# Antibody Against a HAD Hydrolase-Like Protein: Reading an Interface One Substitution at a Time

The target is a HAD hydrolase-like protein from Ignavibacteriota.

Target sequence: MKEIKVIVFDLGNVLIPFDFEKIKTALNKIDMGMGDHYAQIFEKNKEYFKNFEKGKIIESDFISQNLKWLDNKFDGEKFCEIFSDMFELNEKTISLLPRLKKYYRLILLSNTNSIHKKFGWEKYEFLCYFEKLILSHEVGALKPEKEIYNAVMDFTRESATSHLFIDDIYDYAAAAKKLGWDAIHFKNYEMLVDELKDRNIFVNI

Starting antibody, heavy chain (HC) then light chain (LC), with residues counted straight along each chain: VH: EVQLLESGGGLVQPGGSLRLSCAASGFTFSGFILNWVRQAPGKGLEWVSSIDDLTGDIYYADSVKGRFTISRDNSKNTLYLQMNSLRAEDTAVYYCAGVNLVYRIHVWGQGTTVTVSS VL: DIQMTQSPSSLSASVGDRVTITCRSSQRVSTNLNWYQQKPGKAPKLLIFVASNLKSGVPSRFRGSGSETDFTLTISGLQPEDSATYYCQQDFSAPITFGGGTKVEIK

Structure prediction before any mutation:
Amino acid sequence: MKEIKVIVFDLGNVLIPFDFEKIKTALNKIDMGMGDHYAQIFEKNKEYFKNFEKGKIIESDFISQNLKWLDNKFDGEKFCEIFSDMFELNEKTISLLPRLKKYYRLILLSNTNSIHKKFGWEKYEFLCYFEKLILSHEVGALKPEKEIYNAVMDFTRESATSHLFIDDIYDYAAAAKKLGWDAIHFKNYEMLVDELKDRNIFVNI
Amino acid sequence: EVQLLESGGGLVQPGGSLRLSCAASGFTFSGFILNWVRQAPGKGLEWVSSIDDLTGDIYYADSVKGRFTISRDNSKNTLYLQMNSLRAEDTAVYYCAGVNLVYRIHVWGQGTTVTVSS
Amino acid sequence: DIQMTQSPSSLSASVGDRVTITCRSSQRVSTNLNWYQQKPGKAPKLLIFVASNLKSGVPSRFRGSGSETDFTLTISGLQPEDSATYYCQQDFSAPITFGGGTKVEIK
């Protein structure tokens, strides 16, 4: 009954797969065991990293703290480069964006941070297909918190039932459904095309 | 450096046939929308045909449907336009053009001239 | 078919001038509108894609704007090398169509 007008995409692992092992490898090349040490720091300090994704930690303080954890072996710019060098392109799924943009408003909804944006992914050409980027560090909330989905609807001014959310994390897709959105738990390009076809959303040029 | 190079143009009589080729260098056609665009002497640009690598869909301008066939050979990294039943109004410079919308790559060849004259 | 109407068909302007070229589509094309520059004997060169996005390497004096049916290419501070014919082109639906072109000449 309700017609989809807005398609909302997750960034990580939907459009740009990421791999923490790239960070570990780069750090291990600088100092033996440093990458494994950083992985332990990340595991022990998950709430700190989540607060950075919420924009609750000043970028310079985040850099300084991480440099301290890494024994001040290199400067902040080098840290930002290493910390952000973990993304690849899901080229097939990205190719859907210009085709969908013909008929749908496209919104990006991402749990991310200011360093990953600046040094990692804001350079990507495909971002031009999005009308708006809704980012956790700018909103002050993360998926699956209601506030970040509400930020999307505040921008679009469309009813909840007009939104289709695509995210690789089941709980994030489920949270959108609780708000009245449609949602697809993304697994791969081929599955996404099938799910879109079932909704009469076609990807022809 | 990415490049496209057209070949196969020439002089042909009405009703004749030609096959144009477009060779890519510095990239492969994967993920590209591939196009033929022509320009008659002193005239504007006219789209002729497209092939979408992602979907496999092929499109033709009405003026060439049934007479022209677009194809490609990915092993040779080459796009083709088979032109049959040529008419005087098919006289033009034929460009091949490729678009990769992921990387925002837009590449055009320098063109090959087709003249259809009795 | 979506017809693309460019205006004016030609213009003459001085170095440093602001030049405006308009393109109107007969049907909605969202932001699926590109601008090309073509010099005599050369292949077209993309300037603007998705209505307003400047292609890498194109001077910032070029600006695209508009959506749906009405689009504008603006050249702020015209330079001698901008003498060319400019085409708009929709890629919203097949058949892909170009505007008739606008010839820009330097006085």

Every structure described here was modelled, and every effect on binding was read from a computed interface score, not from an experiment.

## LC CDR3 and HC CDR3 along the target's 91–103 stretch

The first step was F to Y at position 92 of the LC, in CDR-L3. In the parent sequence, F92 lay against the target's K102 and Y103, and its backbone hydrogen-bonded to K102. With this substitution, the binder was predicted to hold the target more loosely, so F92 stayed. Y92 kept the backbone hydrogen bond and the contact with K102 but lost Y103. Elsewhere, LC R28 lost its hydrogen bond to the backbone of K102. The two side chains differ only by a hydroxyl, so the likely problem was a polar group added where a plain aromatic ring had fitted.

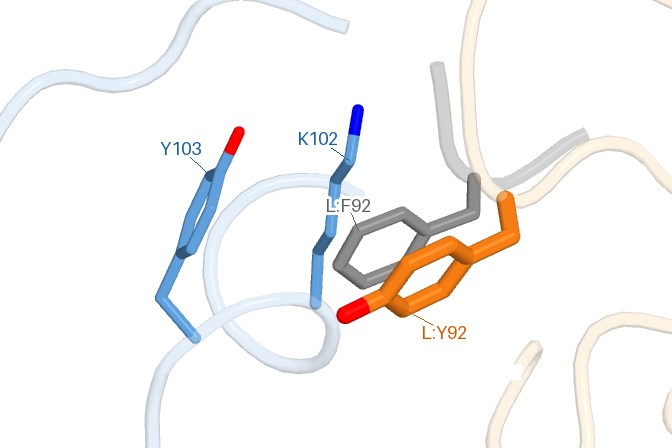
Close-up of F to Y at LC position 92, with the old side chain in gray, the new one in orange and the target's K102 and Y103 in blue. Each close-up shows one of several predicted models, with close polar atoms joined by dashes; the text goes by what most predictions agree on, which may be fewer bonds.

The second step was V to M at position 102 of the HC, in the middle of CDR-H3. V102 nestled against E91, I94 and S95 of the target, a mostly helical patch. The predicted binding call for V to M was a loss, and a large one; the parent sequence was kept. The model could not place M102 with any confidence, so there were no new contacts to interpret. Methionine is also nonpolar, but it is longer and more flexible than valine, and a small pocket may not have had room for it.

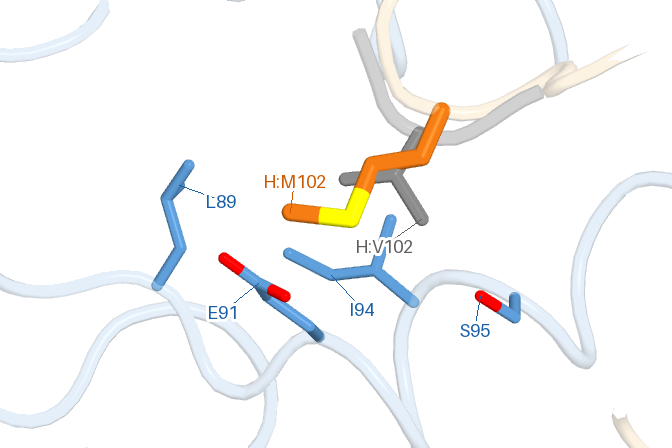
Close-up of V to M at HC position 102, with the target's L89, E91, I94 and S95.

## HC CDR2 and the light-chain loops, near R99 and K102

Next came D to I at position 52 of the HC, in CDR-H2. D52 formed a salt bridge with the target's R99 and also lay against I205, in a loop near the target's C-terminal end. In this model, D to I appeared to leave the binder far worse at binding the target, and D52 was retained. The new isoleucine had no reliable placement. The simplest inference is one of charge: isoleucine cannot pair with a positively charged arginine.

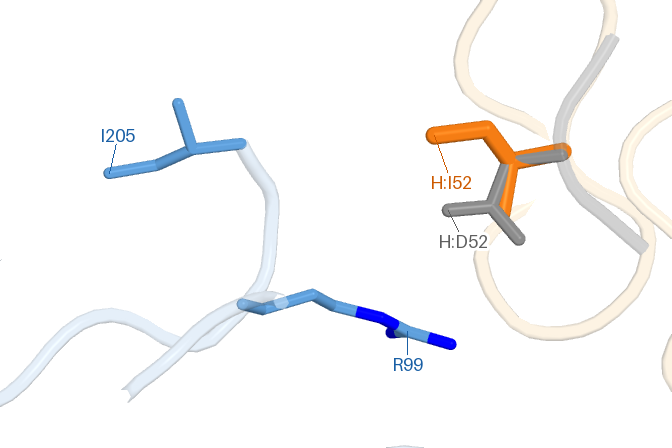
Close-up of D to I at HC position 52, with the target's R99 and I205.

The following step returned to LC position 92, this time with F to I. The parent residue was still F92, with its contacts to K102 and Y103 and its backbone hydrogen bond to K102. This substitution was flagged as a possible affinity loss, by prediction, and was not carried forward. I92 still touched K102, but the backbone hydrogen bond and the contact with Y103 were gone, as was the hydrogen bond from LC R28 to the backbone of K102. Isoleucine is nonpolar but not aromatic. Taken with the tyrosine result, this suggests that the spot suited a ring without a polar group.

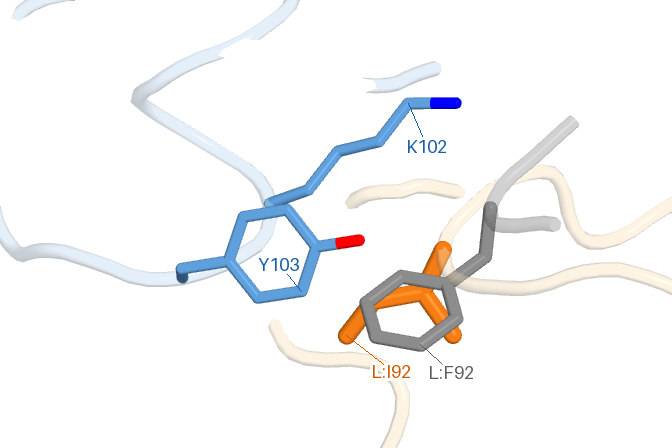
Close-up of F to I at LC position 92, with the target's K102 and Y103.

The fifth step was N to G at position 32 of the LC, in CDR-L1. N32 made only slight contact with K102. With glycine there, the binder was predicted to bind the target more loosely than the parent sequence, which therefore stood. G32 had no lasting contact with the target. Around it, the backbone of LC D91 gained a hydrogen bond to K102, while LC R28 lost its own to the backbone of K102 and HC L54 came away from S95. Glycine has no side chain and makes a loop more flexible, so the cost may have come through the neighboring residues rather than through the small contact at position 32.

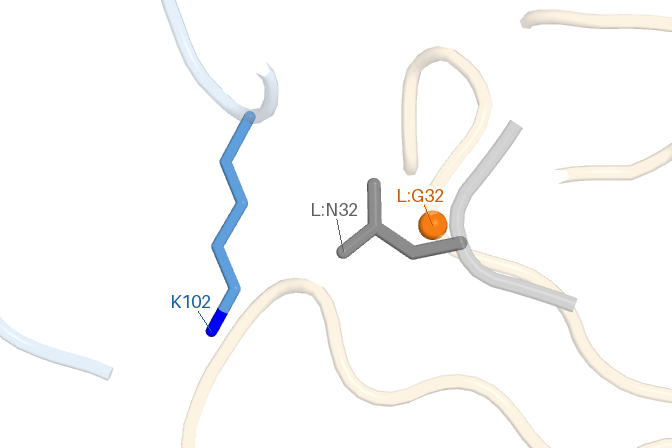
Close-up of N to G at LC position 32, with the target's K102.

Then came T to V at position 55 of the HC, in CDR-H2. T55 sat at the edge of the interface, in light contact with the target's R99 and V203. The predicted binding call for T to V was a loss, and the parent sequence was unchanged. V55 grazed the same two residues, so the contacts did not account for the result. The two side chains are close in size, which leaves polarity as the plainest difference: valine lacks threonine's hydroxyl, perhaps a disadvantage beside a charged arginine.

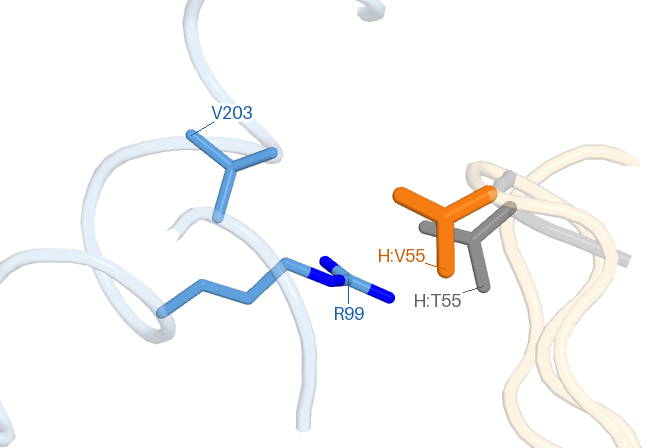
Close-up of T to V at HC position 55, with the target's R99 and V203.

HC position 52 came up again, with D to S. As before, the parent D52 paired with R99 through a salt bridge and touched I205. In this model, D to S appeared to leave the binder much worse at binding the target, and the aspartate stayed. S52 could not be placed confidently either. Serine is small and polar but carries no charge, so polarity alone did not seem to replace the aspartate. That agrees with the isoleucine result.

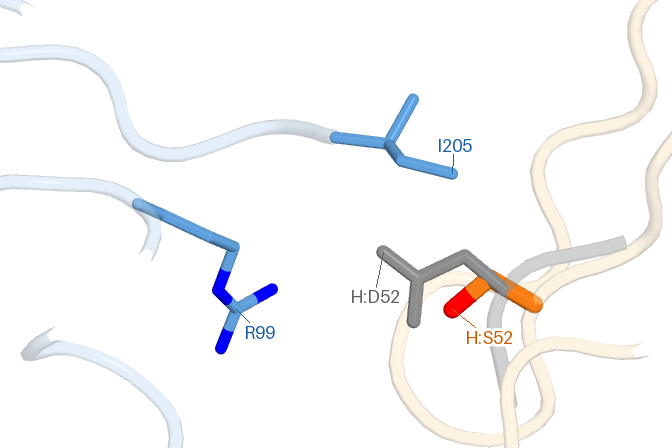
Close-up of D to S at HC position 52, with the target's R99 and I205.

The next step was D to L at position 91 of the LC, in CDR-L3 beside F92. D91 came only marginally within reach of K102. The prediction flagged this substitution as a possible no-op for affinity, so it was not adopted. L91 had no steady contact with the target. An acidic residue near a lysine looks useful on paper, but this one was probably too loosely engaged for its charge to count for much.

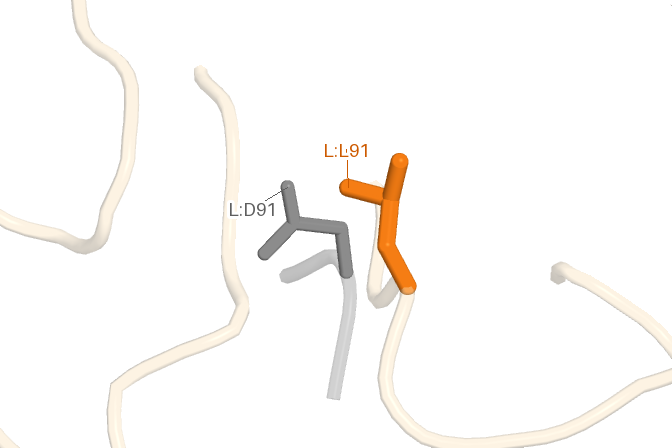
Close-up of D to L at LC position 91; no target residue is close enough to be drawn.

Y to L at position 59 of the HC followed, at the far end of CDR-H2. Y59 rested against the target's I205. With leucine in its place, the binder was predicted to bind the target just like the parent sequence, and Y59 was kept. L59 also rested against I205, although HC L54 lost its contact with S95. Either side chain offers a nonpolar surface to an isoleucine, which may be all this position needed.

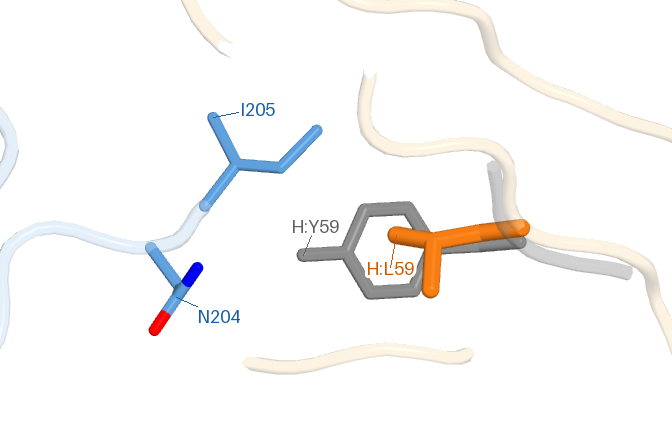
Close-up of Y to L at HC position 59, with the target's N204 and I205.

## The far end of HC CDR3, near E125 and Y129

The next substitution was I to T at position 105 of the HC, late in CDR-H3. I105 made no steady contact with the target. The predicted binding call for I to T was a gain, and T105 became part of the parent sequence. T105 did not contact the target either, and no other contact changed to explain the improvement. An effect within the antibody, such as a polar side chain better suited to its surroundings, is possible, but the model did not show one.

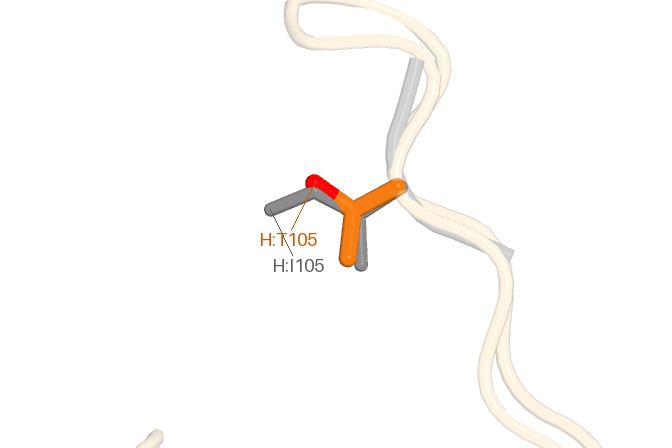
Close-up of I to T at HC position 105; no target residue is close enough to be drawn.

One residue earlier, the next step was R to L at position 104 of the HC. In the new parent sequence, R104 lay along the target's E125 and hydrogen-bonded to Y129. In this model, R to L appeared to leave the binder better at binding the target, and L104 was carried forward. L104 touched both E125 and Y129, but the hydrogen bond was gone. A likely reason is that a compact nonpolar side chain suited the aromatic face of Y129 better than a long charged one did.

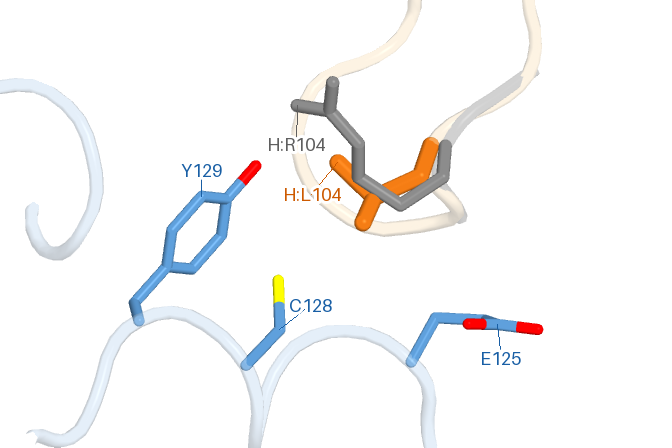
Close-up of R to L at HC position 104, with the target's E125, C128 and Y129.

## The light chain near E125 and C128

The next step was A to Y at position 94 of the LC, in CDR-L3. A94 had no steady contact with the target. The prediction flagged this substitution as a possible affinity gain, and Y94 joined the parent sequence. Y94 did not touch the target itself. Elsewhere, LC V50 gained a contact with C128, while the salt bridge between HC D52 and R99 no longer appeared. The contacts therefore pointed both ways, and the reason for the gain remained open.

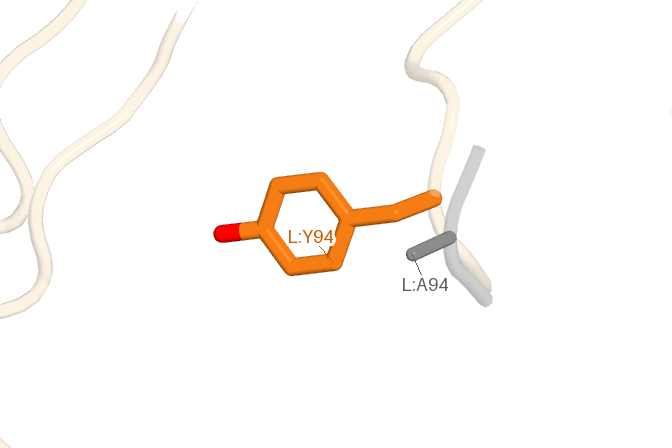
Close-up of A to Y at LC position 94; no target residue is close enough to be drawn.

F to Y at position 49 of the LC came next, a framework residue just before CDR-L2. F49 lightly touched E125 and C128. With tyrosine there, the binder was predicted to bind the target as well as the parent sequence did, no better and no worse, so F49 stayed. Y49 formed a hydrogen bond to E125. That bond may have been offset by the cost of drawing polar groups away from water, a common reason for a new hydrogen bond to bring no net benefit.

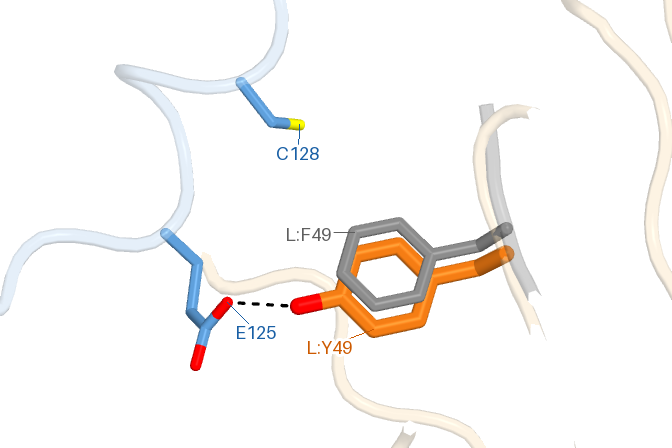
Close-up of F to Y at LC position 49, with the target's E125 and C128.

## HC CDR2 and the start of HC CDR3

HC position 55 was then revisited, with T to Q. In this parent sequence, T55 had slight contact with R99, N204 and I205. The predicted binding call for T to Q was no change, and T55 was retained. Q55 lay against R99, and the salt bridge between HC D52 and R99 reappeared. Glutamine is polar, as threonine is, which fits with its being tolerated where valine was not. The extra contacts with R99 brought no predicted benefit.

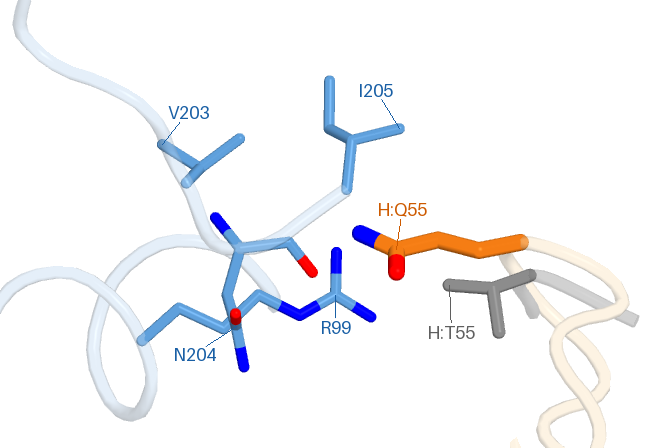
Close-up of T to Q at HC position 55, with the target's R99, V203, N204 and I205.

The next step was L to I at position 101 of the HC, near the start of CDR-H3. L101 lay against P98, and its backbone hydrogen-bonded to Y129. In this model, L to I appeared to leave the binder worse at binding the target, and L101 was kept. I101 retained both interactions and added a contact with S95, so the contacts did not explain the loss. Leucine and isoleucine match in size and polarity, which leaves side-chain shape as the likeliest difference.

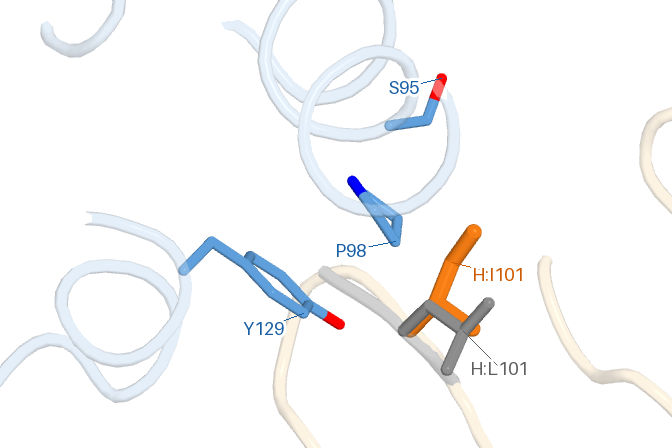
Close-up of L to I at HC position 101, with the target's S95, P98 and Y129.

The best design overall was therefore the starting antibody with three substitutions: I to T at HC position 105, R to L at HC position 104 and A to Y at LC position 94. It was predicted to bind far better than the start.

Final antibody, HC then LC: VH: EVQLLESGGGLVQPGGSLRLSCAASGFTFSGFILNWVRQAPGKGLEWVSSIDDLTGDIYYADSVKGRFTISRDNSKNTLYLQMNSLRAEDTAVYYCAGVNLVYLTHVWGQGTTVTVSS VL: DIQMTQSPSSLSASVGDRVTITCRSSQRVSTNLNWYQQKPGKAPKLLIFVASNLKSGVPSRFRGSGSETDFTLTISGLQPEDSATYYCQQDFSYPITFGGGTKVEIK

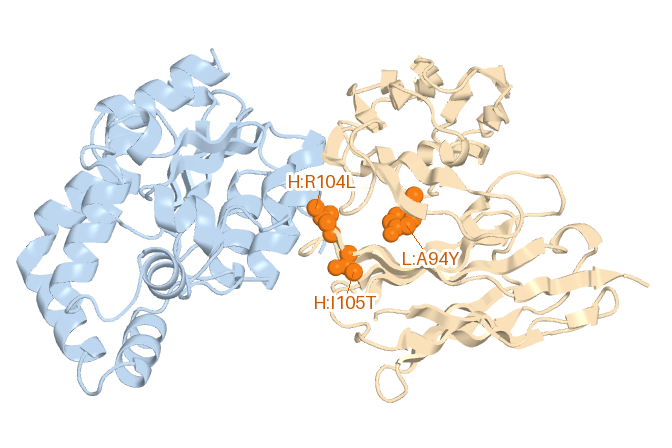
The whole final complex, with the target in pale blue, the binder in pale orange and the side chains that differ from the start shown as orange spheres.

## What this target wants from a binder

The predictions favored a CDR-H3 that set compact nonpolar side chains against the target: leucine at 101, valine at 102 and leucine at 104. Longer methionine at 102, isoleucine at 101 and charged arginine at 104 all scored lower. Between them, HC Y103 touched L89 and E91 and hydrogen-bonded to E91, though no alternative was tried there.

On the light chain, position 92 favored phenylalanine over both tyrosine and isoleucine, with K102 and Y103 as its partners. LC R28, S30 and T31 supplied hydrogen bonds to K101 and K102 in the final model. They were never varied, but glycine at the neighboring position 32 was predicted to be costly.

HC position 52 favored aspartate, since both uncharged replacements were predicted to be severe losses. The role of its salt bridge with R99 is less certain: it was absent from the final model, and its return alongside glutamine at position 55 brought no gain. Position 55 tolerated a polar residue better than valine.

Threonine at HC position 105 and tyrosine at LC position 94 were each predicted to help without touching the target, so they are worth keeping but hard to generalize from. The main things to avoid were removing the acid at HC 52, lengthening the side chain at HC 102, and assuming that one more contact or hydrogen bond must improve binding.